Researcher: The target is a putative Se/S carrier protein-like domain-containing protein from Chloroflexota, possibly just one domain of it: MKEFVLLVYTSSHAIGIEKKLKNLGVPCKLSSIPRNLSSDCGICVRFDEIGLKTVEDLVKTLPFDIQEIVALES

The starting design is this nanobody, numbered sequentially rather than by an antibody scheme: QVQLQESGGGLVQAGGSLTLSCAVSGLTLNIITLGWFRQAPGKEREFVAAIVWLTGSTYYTDSVKGRFTISRDNAKNTVFLQMNSLKPEDTAVYYCAASKNLSQPTFGDPSRIDYWGQGTQVTVSS

The two are predicted to dock like this:
């Protein structure tokens, strides 16, 4: 199962996104930034490919920008 | 290594149509996005359209919405850009692009692209 991280500019953005995704029934968790990646804060939202479409749709509705979604290397 | 080869460029009159193709070889499973950028003479390379590999979601720059359609053929590892109602301002070199990232709302930032094709010229005459 391919996994992804959603990188954000602030930790409050990550926390809010995780809460929204969990309310939508999307398995996800807050995680530390993988070592080959960087962002302005030390946490990201981790989820798998089943959740990817829901994450894409959620991001379009947010009143703030996310940094990016990155596929994790397996 | 991922390699991208564009084809289908050419000269077309304003109002005409053209289909660009991008053959993808060496595809890795961590590519999220395939898409098209273009560069007009004297301008910076700009985002045109993208398709998310796994979901099929499509994204377009505002100036091409309703005129251009991005699609893919999974069996042939090929991405297409159908360009309709072409205008002289669409004249550019069109580049196929592939990325391990999906960035929103700054989708299509050239600095986030991992692989580029060589480009194909599209010229739209008035």
């Amino acid at each position: 199962m391919k996994e992804f991280v959603l990188l954000v500019y602030t930790s409050s953005h990550a926390i809010g996104i995780e809460k929204k995704l969990k309310n939508l029934g999307v398995p996800c968790k807050l995680s530390s930034i993988p070592r080959n990646l960087s962002s302005d804060c030390g946490i990201c939202v981790r989820f798998d490919e089943i959740g990817l479409k829901t994450v894409e749709d959620l991001v379009k509705t947010l009143p703030f920008d996310i940094q990016e979604i990155v596929a994790l290397e397996s | 290594q991922v390699q991208l080869q564009e084809s289908g460029g050419g000269l077309v009159q304003a109002g005409g149509s053209l289909t660009l193709s991008c053959a993808v070889s060496g595809l890795t499973l961590n590519i999220i996005t395939l898409g098209w950028f273009r560069q007009a003479p004297g301008k910076e390379r700009e985002f045109v359209a993208a398709i998310v590999w796994l979901t099929g979601s499509t994204y377009y720059t505002d100036s091409v919405k309703g005129r251009f359609t991005i699609s893919r053929d999974n069996a042939k590892n090929t991405v297409f850009l159908q360009m309709n109602s072409l205008k002289p301002e669409d004249t550019a070199v069109y580049y196929c692009a592939a990325s391990k990232n999906l960035s929103q709302p700054t989708f299509g930032d050239p600095s986030r692209i991992d692989y580029w094709g060589q480009g194909t010229q599209v010229t739209v005459s008035s």

How does it sit?

Modeller: Every structure and effect on binding here is a computational call from how a predicted interface is judged, and none is measured. In the nanobody's CDR1, Leu29 makes a backbone hydrogen bond to target Lys2, and Ile32 rests on target strand residues Phe4, Val70 and Ala71. In CDR2, Leu54 touches target Phe4 and Leu52, while Thr55, Ser57 and Tyr59 hydrogen-bond to Glu56 on a target helix. In CDR3, Lys100 and Leu102 pair backbone to backbone with target Ala71 and Ile69. Nearby, the nanobody's Pro105 lies against target Asp65, and its Arg112 forms a salt bridge with target Glu68.

Researcher: The first trial changes the nanobody's CDR2 with Ser57Pro. What happens?

Modeller: It is predicted to bind more weakly. Serine hydrogen-bonds to target Lys53 and Glu56. Proline has neither a hydroxyl nor a backbone NH to donate, which probably matters, though the variant has no reliable placement to inspect.

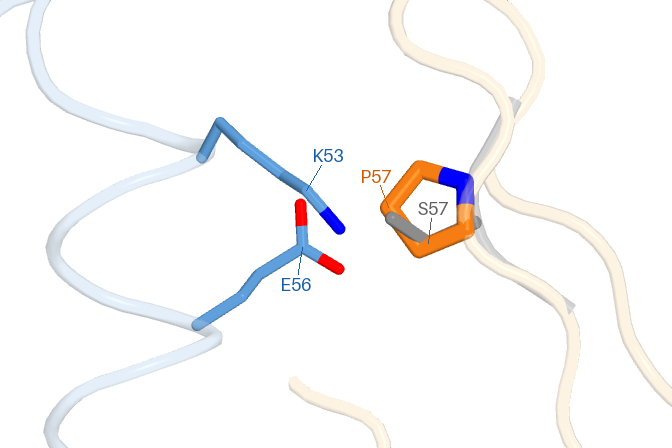
Ser57Pro overlaid on the parent's pose near target Lys53 and Glu56, with the old side chain gray, the new one orange and target residues blue. Each close-up shows one of several predicted models, with close polar atoms joined by dashes; the discussion ignores those that don't recur across predictions.

Researcher: What about Ile32Trp, Leu54Ile and Lys100Leu, one in each CDR?

Modeller: Weaker binding is predicted, and the pose is uncertain. Tryptophan may crowd the surface Ile32 covers at target Phe4, Val70 and Ala71. Isoleucine also reshapes the contact with target Leu52, and leucine removes a charge beside the paired backbones, so no single change can be blamed.

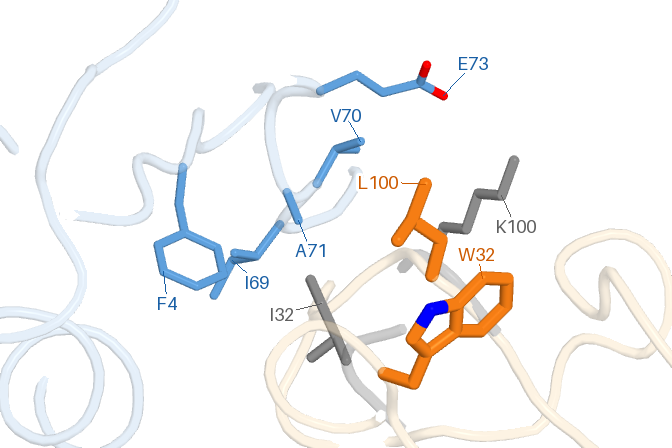
Lys100Leu and Ile32Trp overlaid on the parent's pose, with target Phe4, Val70 and Ala71.

Researcher: And Leu102His alone, in CDR3?

Modeller: That is expected to bind more weakly, with no dependable pose. Leucine packs against target Glu56 and Ile69 while its backbone bonds to the latter. A flat, polar imidazole probably fits less well between helix and strand.

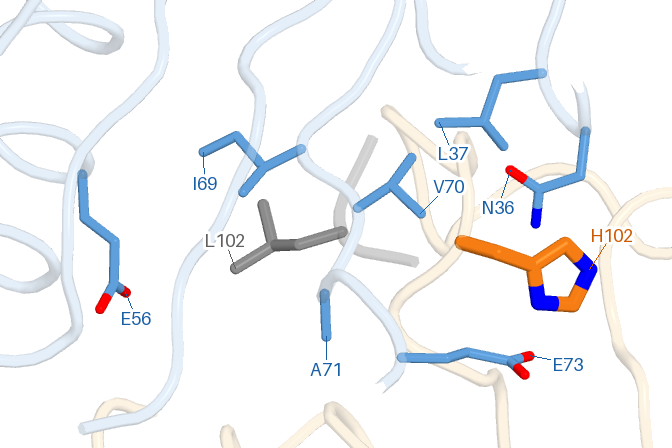
Leu102His overlaid on the parent's pose, with target Glu56 and Ile69.

Researcher: Suppose Ile32Phe in CDR1 comes with Leu102Tyr and Ser103Asp in CDR3.

Modeller: The combination is predicted to bind more weakly. Rings replace two aliphatic side chains that lie against the target's strands, and an acid replaces a serine that only grazes target Gln67 and Glu68. Crowding and repulsion are both plausible, but the placement is too uncertain to tell.

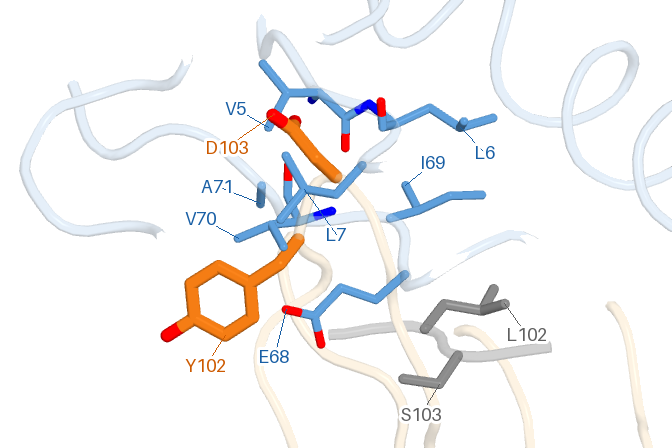
Leu102Tyr and Ser103Asp overlaid on the parent's pose, with target Glu68, Ile69 and Val70.

Researcher: How do Thr55Asn in CDR2 and Leu102Glu and Pro105His in CDR3 fare?

Modeller: Predicted binding is weaker, and no clear pose emerges. Thr55 packs against target Leu52 and Lys53 besides bonding to Glu56, a fit asparagine may not reproduce. The new glutamate could be repelled by target Glu56, and histidine alters the contact with target Asp65. Their effects can't be separated.

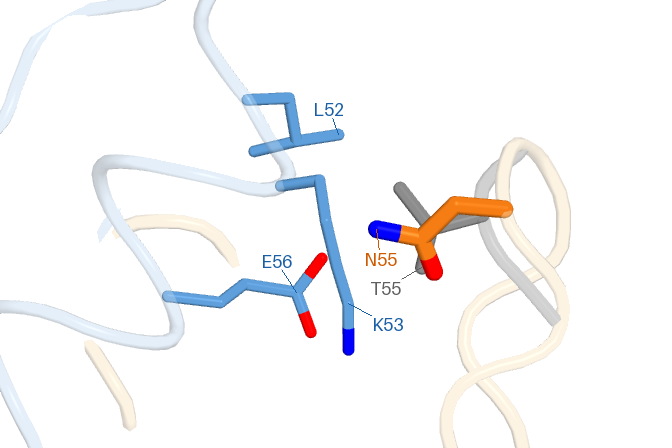
Thr55Asn overlaid on the parent's pose, with target Leu52, Lys53 and Glu56.

Researcher: What does Gln104Asp do in CDR3?

Modeller: It is predicted to bind more weakly. Glutamine only brushes target Glu56, Lys60 and Ile66, so lost contacts explain little. An added negative charge near target Glu56 may be unfavorable, but there is no trustworthy pose to confirm that.

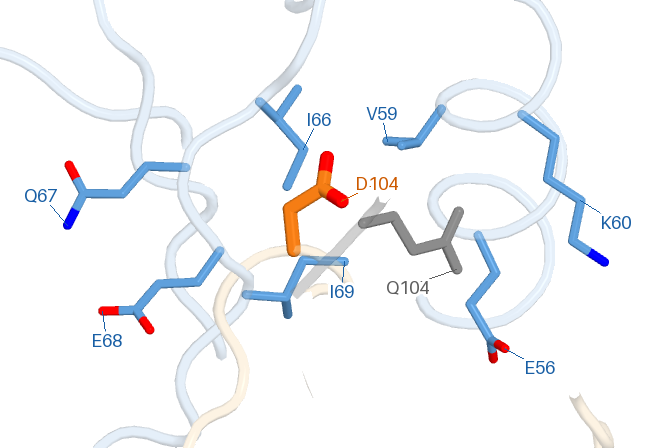
Gln104Asp overlaid on the parent's pose, with target Glu56, Lys60 and Ile66.

Researcher: And Pro105Arg, one position along?

Modeller: This variant is predicted to bind more tightly and becomes the parent sequence. Proline simply rests against Asp65 in a target loop, whereas arginine forms a salt bridge with it, the likely source of the gain. Elsewhere, the nanobody's Ile32 now reaches target Ile69, and its Leu54 reaches target Lys2.

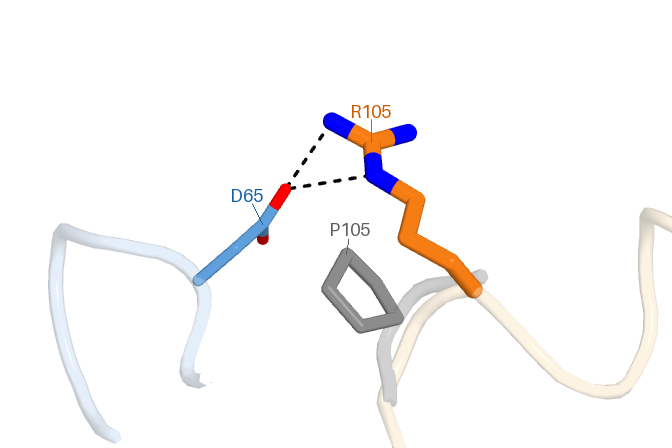
Pro105Arg with target Asp65.

Researcher: Back in CDR2, what about Tyr59Asn?

Modeller: It is predicted to bind much more weakly, without a credible pose. Tyrosine hydrogen-bonds to target Glu56 and packs against Lys60 on the same helix. Asparagine can form hydrogen bonds too, but is probably too short to do both jobs.

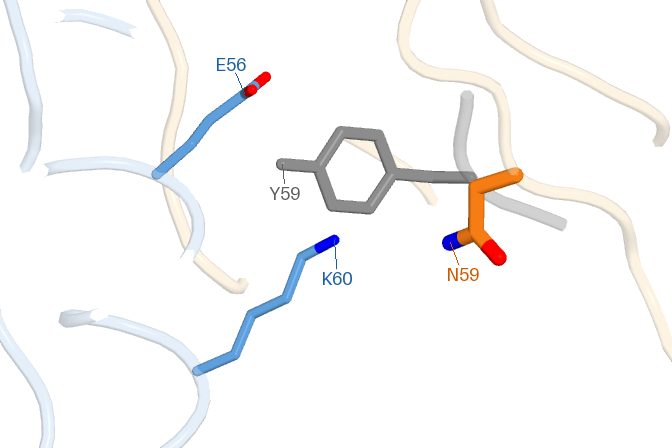
Tyr59Asn with target Glu56 and Lys60.

Researcher: What comes of Ser103Arg in CDR3?

Modeller: The prediction is weaker binding. Serine rests on target Glu68. Arginine keeps that contact, adds a salt bridge to it, and hydrogen-bonds to target Tyr9 and the backbone of Gln67. These contacts don't explain the loss: a richer-looking interface need not be a better one.

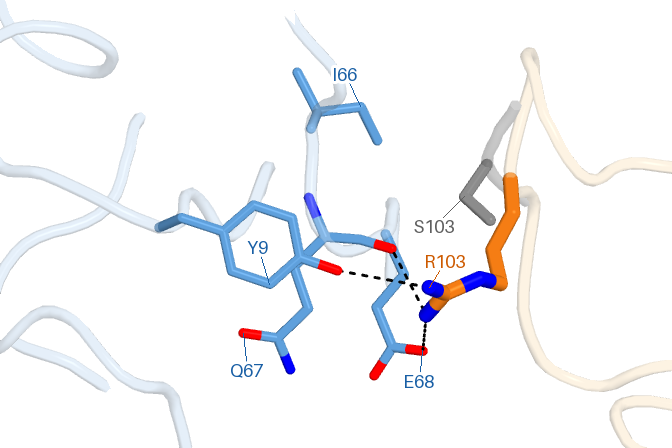
Ser103Arg with target Tyr9, Gln67 and Glu68.

Researcher: How about Leu29Val in CDR1?

Modeller: Tighter binding is predicted, so valine joins the parent sequence. Both residues touch target Lys2 and bond to it through their backbone. The new feature is distant, a hydrogen bond from the nanobody's Arg112 to the backbone of target Gln67. The smaller side chain may let the nanobody settle differently, but local contacts give no explanation.

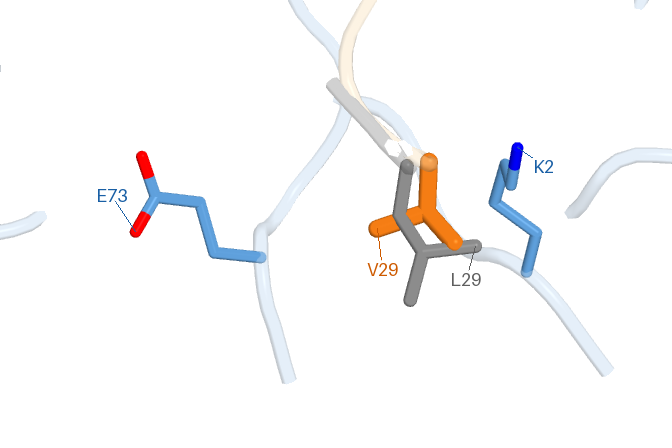
Leu29Val with target Lys2 and Glu73.

Researcher: And Val29Ser at the same position?

Modeller: It is predicted to bind about as tightly, and the parent sequence keeps valine. Serine loses the packing against target Lys2 but retains the backbone hydrogen bond, suggesting that hydrophobic packing here contributes little.

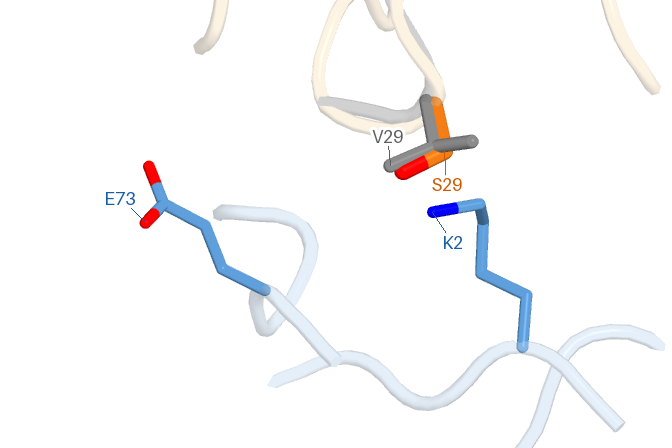
Val29Ser with target Lys2 and Glu73.

Researcher: What happens with Arg105Tyr in CDR3?

Modeller: Predicted binding becomes much weaker, and the pose is unreliable. A neutral tyrosine cannot keep arginine's salt bridge with target Asp65. The earlier proline also lacks a charge yet gives a pose, so the ring may fit poorly as well.

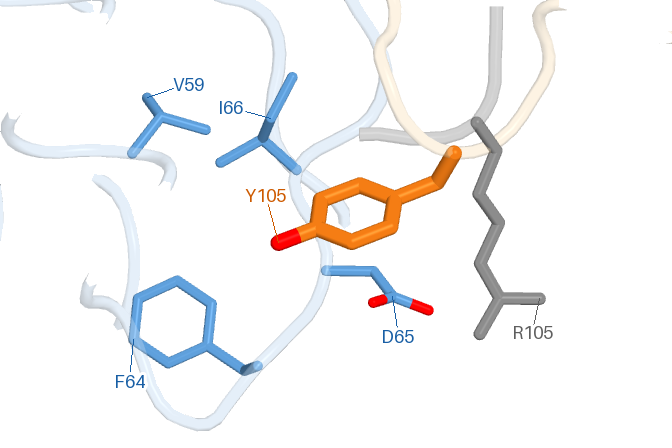
Arg105Tyr with target Val59, Phe64 and Asp65.

Researcher: Next come Ile32Leu in CDR1, with Asn101Tyr and Pro110Glu in CDR3.

Modeller: Together they are predicted to bind more tightly, and all three enter the parent sequence. Leucine keeps target Phe4 and Ile69 but trades Val70 and Ala71 for Leu52. Tyrosine retains asparagine's contact with target Glu68 and also covers Val70. Position 110 has no lasting contact either way.

The nanobody's Lys100 gains packing on target Val70 and recovers its backbone bond to Ala71. Its Gln104 loses contact with target Val59 and Asp65, and its Arg112 loses the bond to target Gln67. Better coverage of hydrophobic surface may outweigh those losses, though no change is isolated.

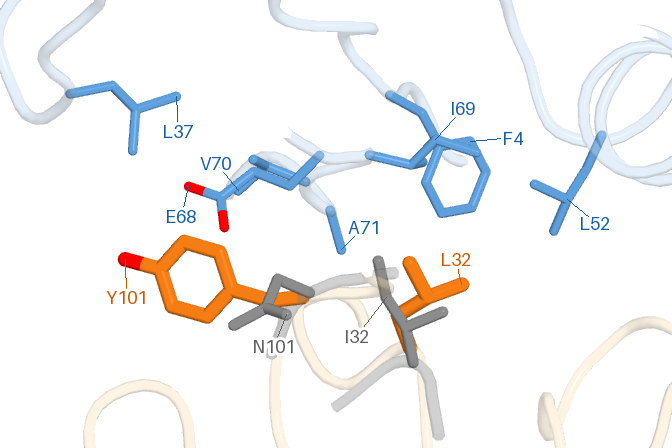
Ile32Leu and Asn101Tyr with target Phe4, Leu52, Glu68, Ile69 and Val70.

Researcher: What about Val29Gln, Tyr59Arg and Leu102Asn, across the three CDRs?

Modeller: That trio is expected to bind far more weakly, with no convincing placement. Arginine puts a positive charge where tyrosine lies against target Lys60, and asparagine removes leucine's hydrophobic fit against target Ile69. Both look costly given the earlier single changes at those positions. Glutamine's effect beside target Lys2 is unknown.

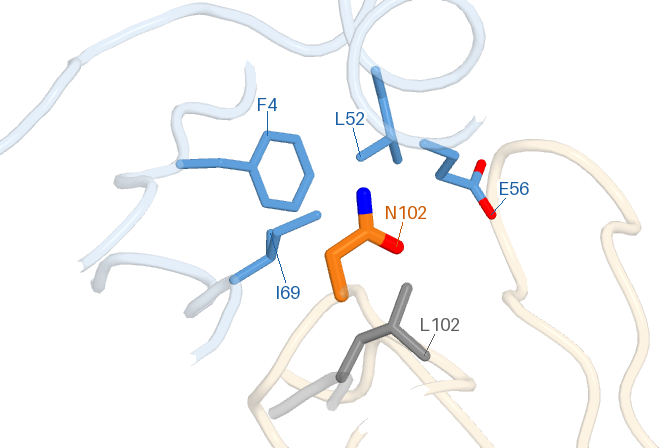
Leu102Asn overlaid on the parent's pose, with target Phe4, Leu52, Glu56 and Ile69.

Researcher: And Val29Ala and Leu32Tyr in CDR1, with Ser57Asp in CDR2?

Modeller: Much weaker binding is predicted, and the pose is doubtful. Tyrosine may be too large for leucine's place among target Phe4, Leu52 and Ile69. Aspartate could suit target Lys53 but repel Glu56, whereas serine bonds to both. Alanine offers target Lys2 less surface. Any of these could contribute.

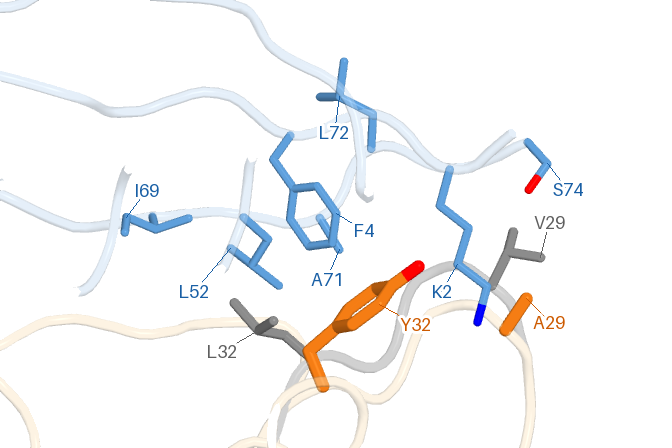
Leu32Tyr and Val29Ala with target Lys2, Phe4, Leu52 and Ile69.

Researcher: Take Val29Asp in CDR1, with Lys100Glu and Tyr101Arg in CDR3.

Modeller: This design is predicted to bind much more weakly. Aspartate still touches target Lys2 and adds a backbone bond to it. But glutamate only skims target Ile69 and Val70, losing lysine's backbone pairing with Ala71, and arginine touches target Glu68 without covering Val70. The nanobody's Leu32 picks up Val70, yet CDR3's looser hold on the strand is the likeliest cause.

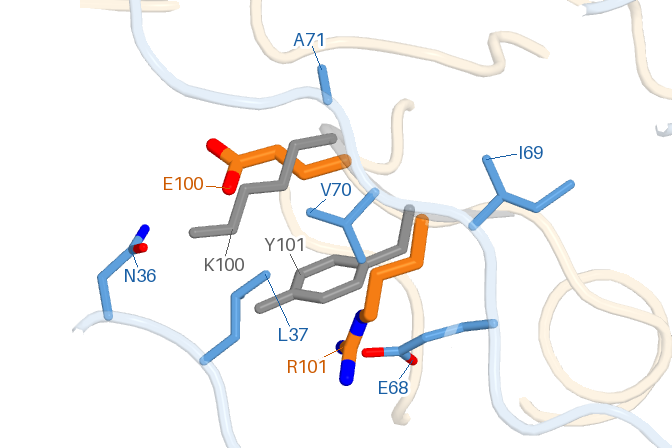
Tyr101Arg and Lys100Glu with target Glu68, Ile69, Val70 and Ala71.

Researcher: What about Val29Ser and Asn30Ser in CDR1, plus Phe107Leu in CDR3?

Modeller: The set is predicted to bind more tightly and is carried into the parent sequence. Ser29 keeps valine's contact with target Lys2 and hydrogen-bonds to target Ser74. Ser30 rests on target Glu73 as asparagine does, and neither residue at 107 holds a contact. The nanobody's Gln104 also gains a bond to the backbone of target Glu56. The new bonds may help, but Val29Ser alone is neutral in an earlier parent, so it can't simply take the credit.

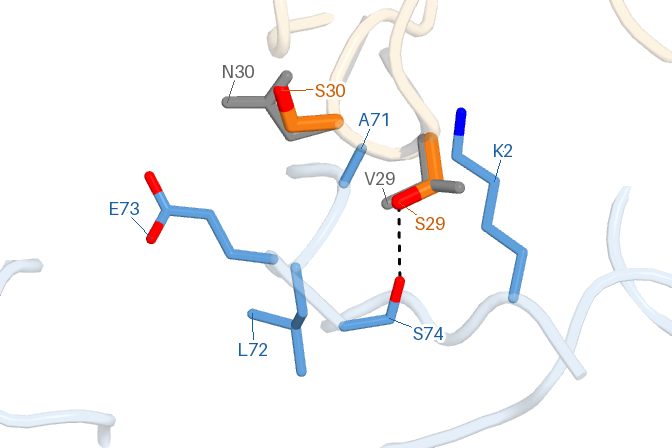
Val29Ser and Asn30Ser with target Lys2, Glu73 and Ser74.

Researcher: How do Ser29Tyr, Ser57Pro and Tyr101His, one per CDR, turn out?

Modeller: They are predicted to bind far more weakly. Tyr29 touches target Lys2 but loses the bond to Ser74. His101 keeps target Val70 and hydrogen-bonds to Glu68. Pro57 gives up the bonds to target Lys53 and Glu56, and the nanobody's Tyr59 also loses its bond to Glu56. Leu54 and Lys100 slip off target Phe4 and Val70 respectively, though Leu32 gains the latter. Disruption along the helix probably contributes, since Ser57Pro is also unfavorable alone.

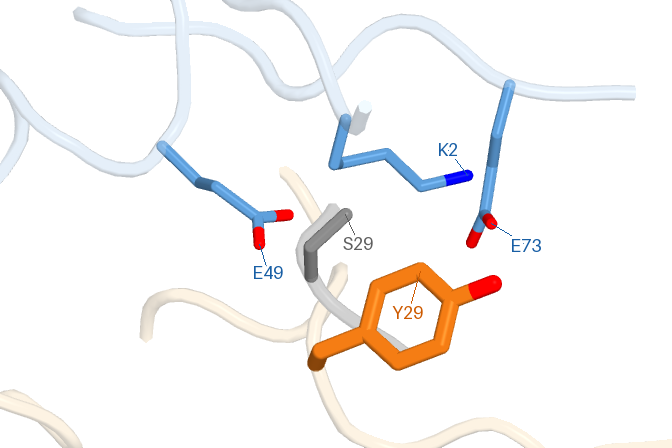
Ser29Tyr with target Lys2, Glu49 and Glu73, the parent nanobody overlaid on the variant's pose.

Researcher: And Ile31Glu in CDR1, Leu54Phe in CDR2 and Tyr101Pro in CDR3?

Modeller: Binding is predicted to be much weaker, with no settled pose. Ile31 has no persistent target contact to lose. Phenylalanine may crowd target Phe4 and Leu52, where leucine fits. Proline removes the ring covering target Glu68 and Val70 and could distort the paired backbone on either side. The individual effects remain unresolved.

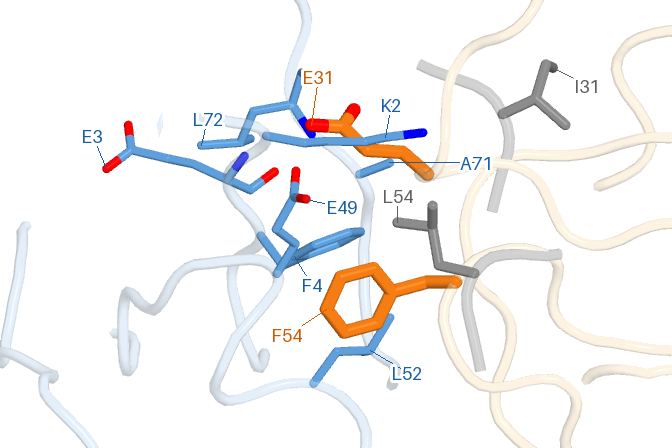
Leu54Phe and Ile31Glu overlaid on the parent's pose, with target Lys2, Phe4 and Leu52.

Researcher: Which design is best overall?

Modeller: The one carrying Leu29Ser, Asn30Ser, Ile32Leu, Asn101Tyr, Pro105Arg, Phe107Leu and Pro110Glu. It has a confidently modelled interface and is predicted to bind far more tightly than the starting design: QVQLQESGGGLVQAGGSLTLSCAVSGLTSSILTLGWFRQAPGKEREFVAAIVWLTGSTYYTDSVKGRFTISRDNAKNTVFLQMNSLKPEDTAVYYCAASKYLSQRTLGDESRIDYWGQGTQVTVSS

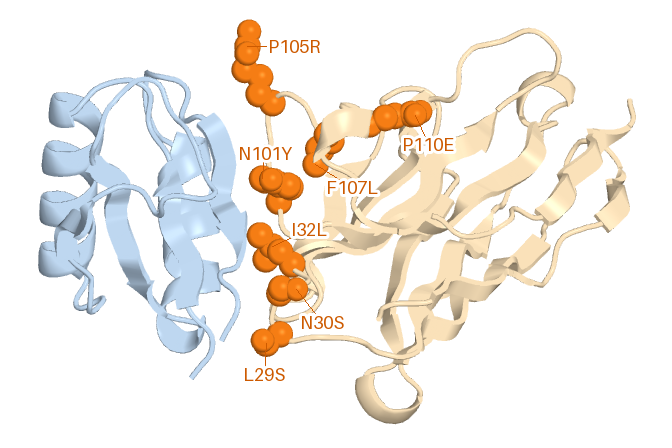
The whole final complex, with the target pale blue, the nanobody pale orange and side chains that differ from the start as orange spheres.

Researcher: So what does this target want from a binder?

Modeller: The predictions favor a CDR3 that pairs with the target's strand, using the backbones of Lys100 and Leu102, with Tyr101 covering target Glu68 and Val70. They favor medium-sized aliphatic side chains, leucines at nanobody positions 32, 54 and 102, around target Phe4, Leu52 and Ile69. Along the helix, the nanobody's hydroxyl-bearing Thr55, Ser57 and Tyr59 meet target Glu56. Its Arg105 pairs with target Asp65, while the untested Arg112 pairs with target Glu68. Position 29 does well with valine or serine.

In the nanobody, the predictions disfavor proline at 57, asparagine at 59, histidine at 102, arginine at 103, aspartate at 104 and tyrosine at 105. Aromatic rings at 32 or 54, and acids at 57, 100, 102 or 103, also look best avoided, though that evidence comes only from combined changes.